The binder covers a surface of a PadR family transcriptional regulator where helices meet a pair of strands. The helices present tyrosines, glycines and a proline, while the strands and their connecting loop are rich in arginine. The binder is a 73-residue minibinder that faces this surface mainly with its second and third helices.

Target sequence: MQEPTFLILTALAAEPAHGYGVIRAVETLSNGDVVLRPGTLYGALDRLAEQGLVEVDREEAIDGRLRRYYRLTDSGAAALAAQVARLRRNADAAEARLRRPAGGPALGPAQPGMA

Starting binder sequence: EKTYSKKEVLKILKKLAYKYIKDEKLADMYAFQFFDFIFDGEDYGDPDATVSSSKLNEELKDMKEFFIKRFGQ

The predicted pose of the binder on its target:
């Protein structure tokens, strides 16, 4: 699962959202590292809907404008949880390899955002 | 550099959406979704907000690429 896809699913796990709301949530979740273009987002949502991982929650008419809200499905929540488990296993493995070669329990060198 | 009002932007977005999407309701929905992206940030709720022509052209390119991929052919 690619990082932008993971962040989109994470954003929708909190609550249903429309496209702009998802883009803002992804930016916030990634501390500004991932800023999605709208076309990229809507393409990803189409693919996730085809996979059954997201679905349309509702459509609202706001001042004569139709706004579509997306939500995470039960399958989407399961896929997200499975990815969380994979990321945790990978992070644990990397952290173990960064410990001192002499086998002592210690963190590797301090680094911002790197294992 | 020329700037565009909210009304001008929405008209331009709808024109682009109608070129690619026959269903008027669906075309309007996508036009509003891209409009929301352009103006919901710092400009949210400001009726006098504008966007530069260079920024608008960037957004139109992105929107057109999406429409071609999703609704082309």
């Amino acid at each position: 699962m690619q990082e932008p896809t993971f962040l989109i699913l994470t954003a929708l796990a909190a609550e249903p959202a429309h496209g702009y709301g998802v883009i803002r949530a992804v930016e916030t979740l990634s501390n500004g590292d991932v800023v999605l273009r709208p076309g990229t987002l809507y393409g990803a949502l189409d693919r996730l809907a085809e996979q059954g991982l997201v679905e349309v929650d509702r459509e609202e008419a706001i001042d004569g404008r139709l706004r579509r809200y997306y939500r995470l499905t039960d399958s989407g929540a399961a896929a997200l949880a499975a990815q969380v488990a994979r990321l945790r296993r990978n992070a644990d493995a990397a952290e173990a390899r960064l410990r001192r070669p002499a086998g002592g329990p210690a963190l590797g060198p301090a680094q911002p955002g790197m294992a | 550099e020329k700037t565009y009002s909210k009304k001008e932007v929405l008209k331009i977005l709808k024109k682009l959406a109608y070129k690619y999407i026959k269903d008027e309701k669906l075309a309007d929905m996508y036009a509003f979704q891209f409009f929301d992206f352009i103006f919901d940030g710092e400009d949210y709720g400001d009726p006098d907000a504008t966007v530069s022509s260079s920024k608008l052209n960037e957004e139109l390119k992105d929107m057109k690429e999406f429409f071609i991929k999703r609704f082309g052919q």

All structures and outcomes here come from computational prediction, not from an assay. Each mutant is made from, and compared with, the best design so far, called the incumbent.

## Mutant 1: D36E+D40G+E59L

Against the target, D36E+D40G+E59L is predicted to perform far better than the starting design. On binder helix 2, E36 keeps the salt bridge to target R67, and G40 gives up most of the packing against target Y20. On helix 3, L59 trades a salt bridge to target R37 for a glancing contact with target P38. Binder K55 no longer lies near the like charge of target R37, although binder K14 now approaches target R65. Binder F32 gains packing on target I62, and binder Y44 a hydrogen bond to target D63. No single change can be credited, and all three are carried forward.

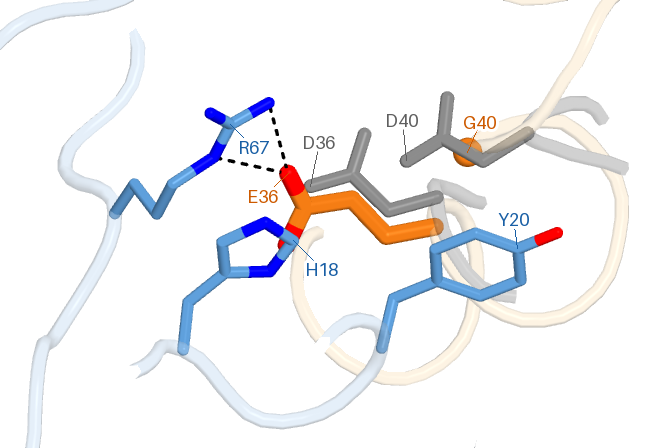
D36E and D40G beside target H18, Y20 and R67, with old side chains gray, new ones orange and target residues blue. Only one of the repeated predictions is pictured each time, with dashes for its possible hydrogen bonds; some don't hold up in repeat predictions, and the text doesn't count them.

## Mutant 2: F37H

Compared with the incumbent, F37H is predicted to bind more strongly. The phenylalanine, on helix 2, touches target I23 and P38. Histidine keeps both, adds target G19 and Y20, and hydrogen-bonds to target Y42. A compact ring with polar nitrogens appears to suit a site that offers both nonpolar surface and a hydroxyl group. This mutant becomes the incumbent.

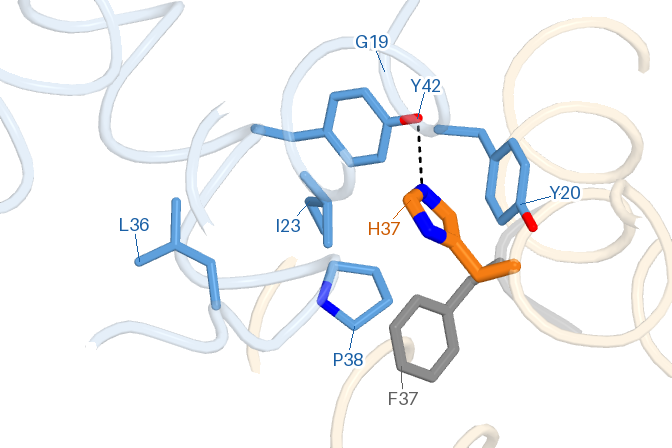
F37H among target G19, Y20, I23, P38 and Y42.

## Mutant 3: E36P+D62N+F66E

By the model's reckoning, E36P+D62N+F66E is a far weaker binder than the incumbent. It cannot be placed reliably on the target, so its contacts are unknown. Proline removes the charge that pairs with target R67 and may distort helix 2. Glutamate puts a charge where a ring lay against target G39, Y42 and G43, and asparagine alters the group bonded to the G39 backbone. Any of these could contribute.

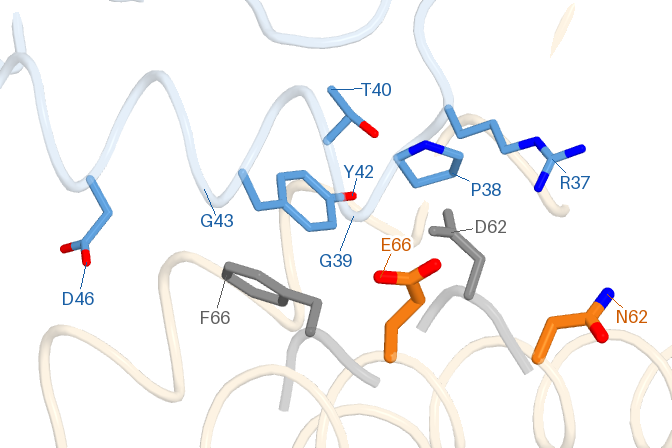
F66E and D62N near target R37, G39, Y42 and G43.

## Mutant 4: H37Y

H37Y is expected to leave the binder less able to bind than the incumbent. Tyrosine retains target I23 and P38 but loses G19, Y20 and the hydrogen bond to Y42. Its polar group lies farther from the backbone than those of histidine, probably too far to make the same bond.

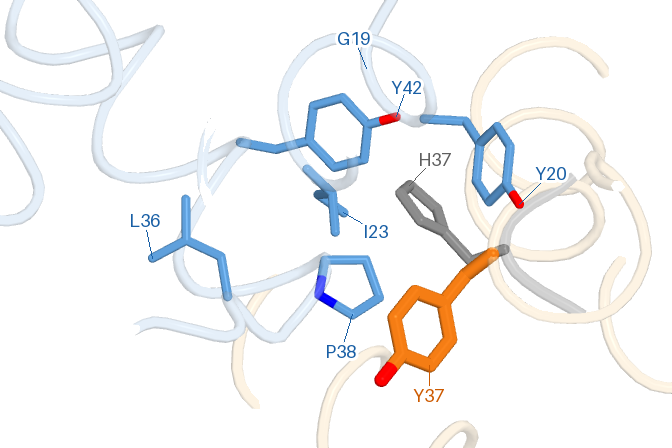
H37Y among target G19, Y20, I23, P38 and Y42.

## Mutant 5: M29E+F32D+H37Y

The prediction for M29E+F32D+H37Y is a probable loss in affinity. On helix 2, E29 turns packing against target R68 into a salt bridge, while D32 leaves target I62 and hydrogen-bonds to the backbone of target L66. Binder Y37 again lacks the histidine's bond to target Y42. Since H37Y is unfavorable alone, it may explain the loss, which the new polar contacts do not offset.

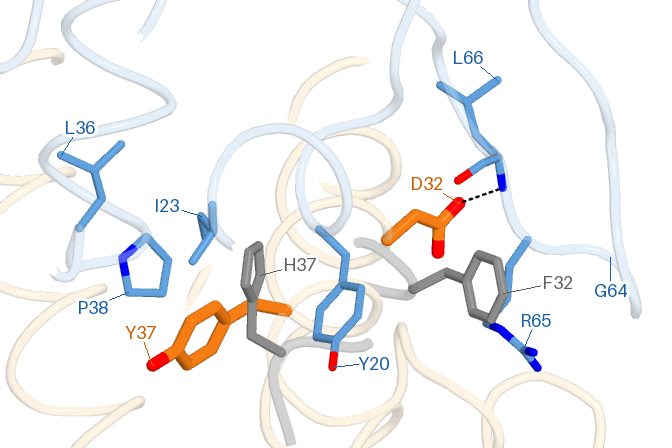
H37Y and F32D with target Y20, I23, P38, R65 and L66.

## Mutant 6: L10I+E36R+D62E

Against the target, L10I+E36R+D62E is predicted to perform far worse than the incumbent, and no dependable binding geometry emerges. Arginine at binder position 36 would face target R67, replacing attraction with repulsion. That is a plausible cause, but the other changes also alter contact residues: binder L10, on helix 1, touches target R65, and binder D62 bonds to the backbone of target G39.

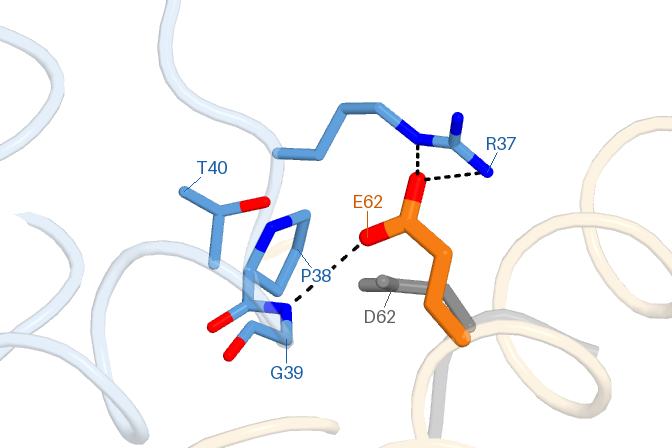
D62E beside target R37, P38, G39 and T40.

## Mutant 7: F32L

Set against the incumbent, F32L is far weaker in computed binding. The phenylalanine rests on target I62 and R65, whereas leucine contacts target R65, L66 and R67. Hydrogen bonds also disappear between binder Q33 and the target R68 backbone, and between binder Y44 and target D63. The branched side chain may seat helix 2 differently against the strands, despite being a conservative replacement.

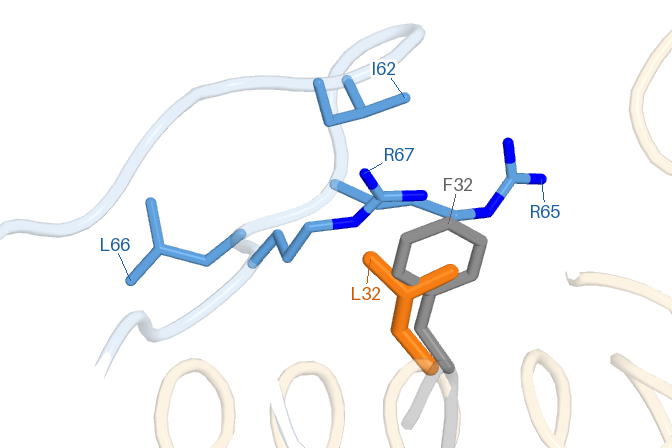
F32L against target I62, R65, L66 and R67.

## Mutant 8: K25T+Y44T+F66W

The model rates K25T+Y44T+F66W a far weaker binder than the incumbent, and its placement is uncertain. The short threonines may fail to reach target L66 and D63, the respective partners of binder K25 and Y44. Tryptophan may be too bulky for the surface around target G39 and G43. These effects cannot be separated.

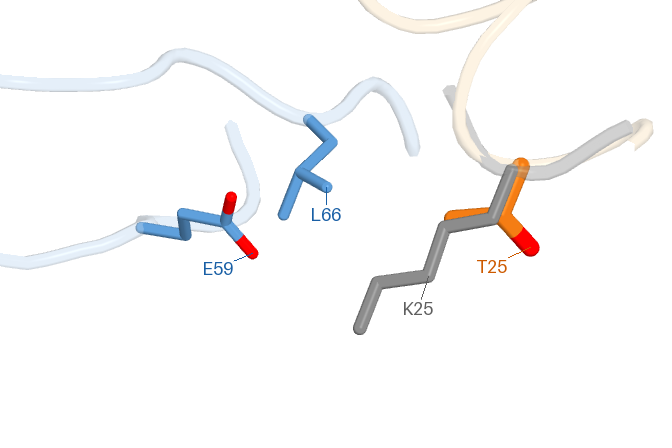
K25T near target E59 and L66, with the mutant superimposed on the incumbent's pose.

## Mutant 9: F66Y

F66Y is expected to leave the binder better able to bind the target. The ring, on helix 3, still lies against target G39, Y42 and G43, where the glycines let it approach the helix closely. The tyrosine also touches target D46 and hydrogen-bonds to it. The gain probably comes from adding a polar contact while preserving the ring's fit. This mutant becomes the incumbent.

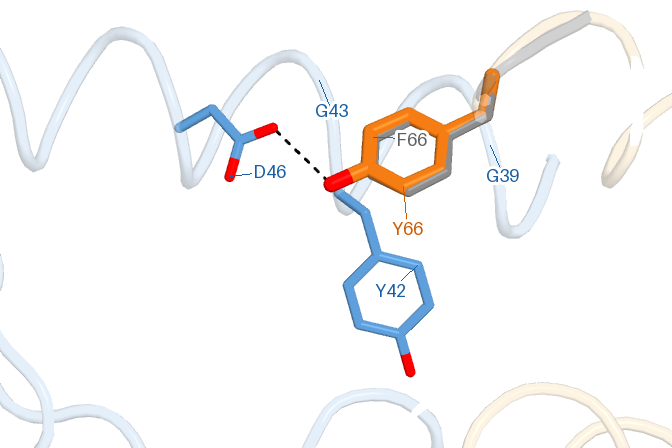
F66Y against target G39, Y42, G43 and D46.

## Mutant 10: F32D+Q33R+L59M

For F32D+Q33R+L59M, the prediction points to a large loss in affinity. Binder Q33 hydrogen-bonds to the backbone of target R68; arginine loses that bond and brings a like charge close to R68. Binder D32 exchanges target I62 for a bond to the target L66 backbone, and binder M59 stays on target P38. The bond from binder Y44 to target D63 also goes. Q33R is a reasonable suspect, although it is not tested alone.

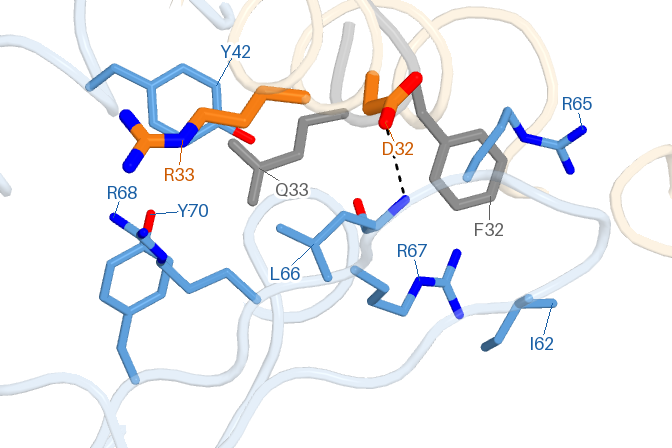
F32D and Q33R with target Y42, I62, R65, L66 and R68.

## Mutant 11: L10M

Against the target, L10M is predicted to perform on par with the incumbent. Leucine and methionine both reach from helix 1 to target R65, so this contact seems to accept either nonpolar shape. The incumbent keeps L10.

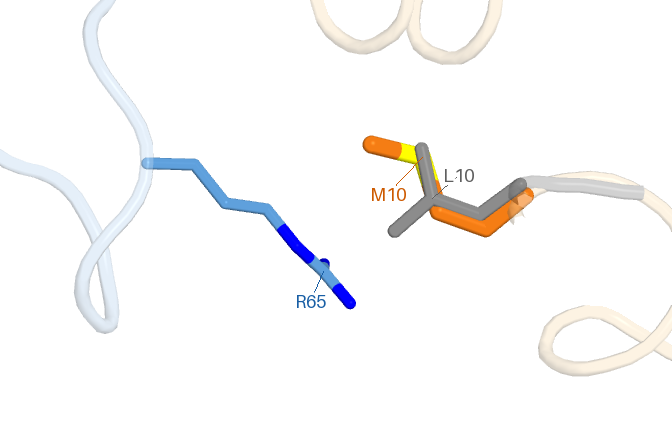
L10M beside target R65.

## Mutant 12: F32D

F32D and the incumbent are about equivalent in predicted binding. Aspartate loses target I62 but stays against R65 and hydrogen-bonds to the L66 backbone, which may compensate. Unlike leucine in mutant 7, it preserves the hydrogen bonds of binder Q33 and Y44. The loss in mutant 10 therefore seems to require Q33R, L59M or both. The incumbent keeps F32.

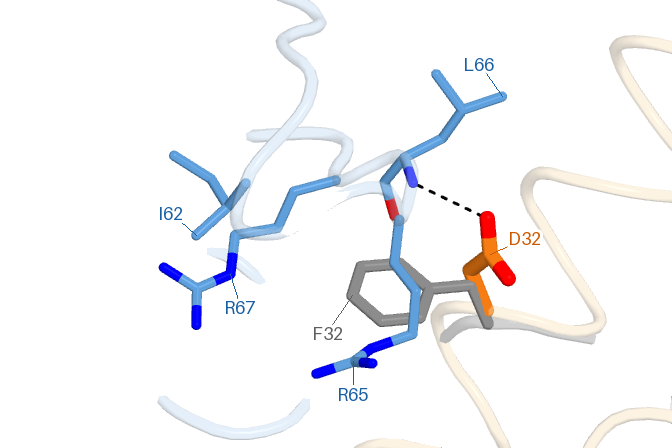
F32D against target I62, R65, L66 and R67.

## Mutant 13: Q33Y+F34Y+Y66W

By the model's reckoning, Q33Y+F34Y+Y66W binds far more weakly than the incumbent. Binder Y33 still touches target Y42 but lacks the bond to the R68 backbone. Binder Y34 keeps target P38 but leaves Y42, and binder W66 loses target G43 and D46. Both Y34 and W66 gain hydrogen bonds to the backbone of target G39, apparently too little compensation. Three enlarged side chains may crowd one another around target Y42.

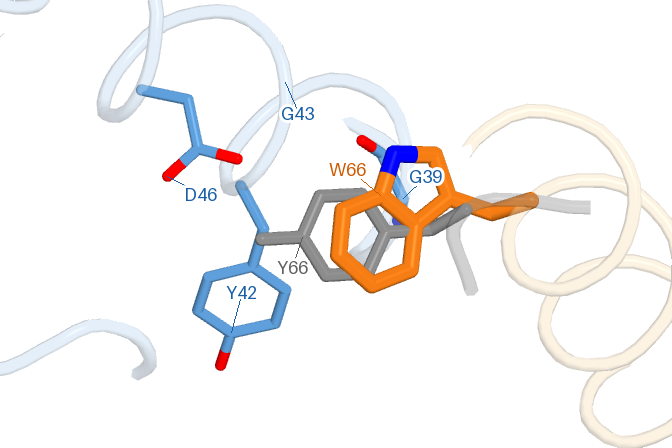
Y66W against target G39, Y42, G43 and D46.

## Mutant 14: H37F

H37F is expected to leave the binder less able to bind than the incumbent. Phenylalanine touches every target residue that histidine does, and L41 as well, but cannot hydrogen-bond to target Y42. Together with mutants 2 and 4, this suggests that the well-placed bond matters more than extra nonpolar contact.

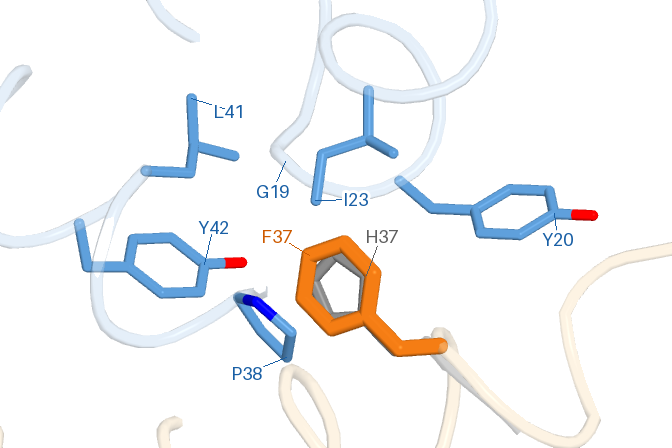
H37F among target G19, Y20, I23, P38, L41 and Y42.

## Mutant 15: E36W+G40V+L59V

The computed outcome for E36W+G40V+L59V is a probable large loss in affinity. Tryptophan spreads over target I62, R65 and R67 and bonds to the L66 backbone, but forfeits the salt bridge to R67. Binder V40 gains packing on target Y20, while binder V59 falls away from target P38. Binder Q33 switches its hydrogen bond from target R68 to Y70, and binder Y44 loses its bond to target D63. The added bulk may displace these polar contacts, though no one change can be blamed.

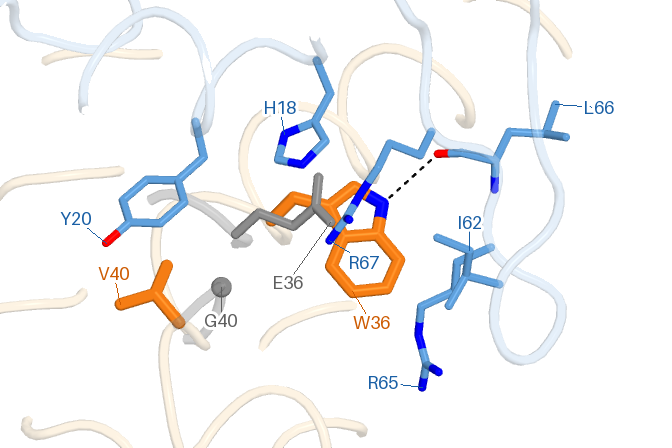
E36W and G40V with target Y20, I62, R65, L66 and R67.

## Mutant 16: F34M

Against the target, F34M is predicted to perform about as well as the incumbent. The phenylalanine, on helix 2, covers target P38, G39 and Y42, whereas methionine makes no consistent contact. Binder M63 now meets target P38 and Y42, and binder Y30 also meets Y42, so neighbors may fill in for the ring. The change is not carried forward.

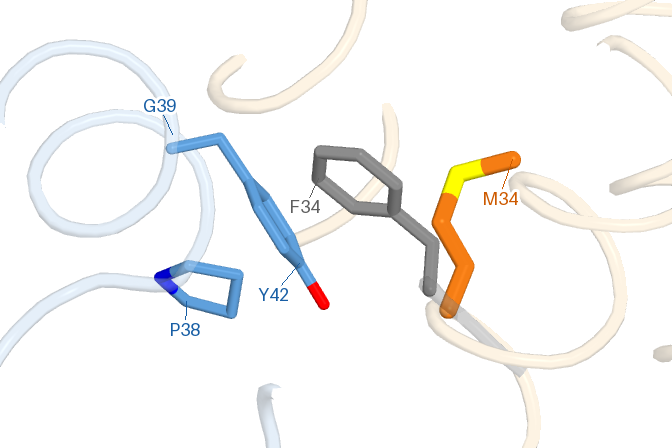
F34M beside target P38, G39 and Y42.

## What the target favors

The best design overall is mutant 9, which carries D36E+F37H+D40G+E59L+F66Y. Its interface is modelled with confidence, and it is predicted to bind far better than the start.

Final binder sequence: EKTYSKKEVLKILKKLAYKYIKDEKLADMYAFQFFEHIFGGEDYGDPDATVSSSKLNELLKDMKEYFIKRFGQ

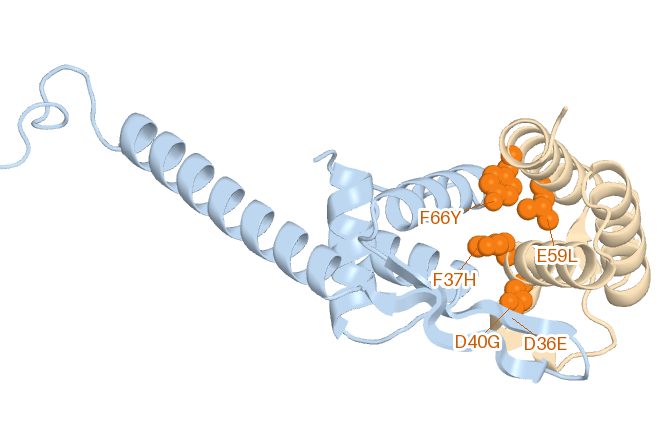
The final complex, with the target pale blue, the binder pale orange and side chains that differ from the start as orange spheres.

Against the target's helices, the predictions favor rings that both pack and hydrogen-bond. Single changes support histidine at binder position 37, bonded to target Y42, and tyrosine at binder position 66, bonded to target D46. Around them, binder L59 touches target P38, binder D62 bonds to the backbone of target G39, and binder R70 pairs with target D46, although none is tested alone.

Along the strands and their loop, the favored design has an acid at binder position 36 for target R67, glutamine at 33 for the target R68 backbone, and tyrosine at 44 for target D63. This evidence comes from combined changes and is less direct. Binder position 32 accepts phenylalanine or aspartate, and positions 10 and 34 tolerate methionine.

The predictions disfavor leucine at binder position 32 and phenylalanine or tyrosine at 37. More tentatively, they argue against positive charge at 33 or 36, facing the target's arginines, against proline at 36 within helix 2, and against tryptophan at 36 or 66.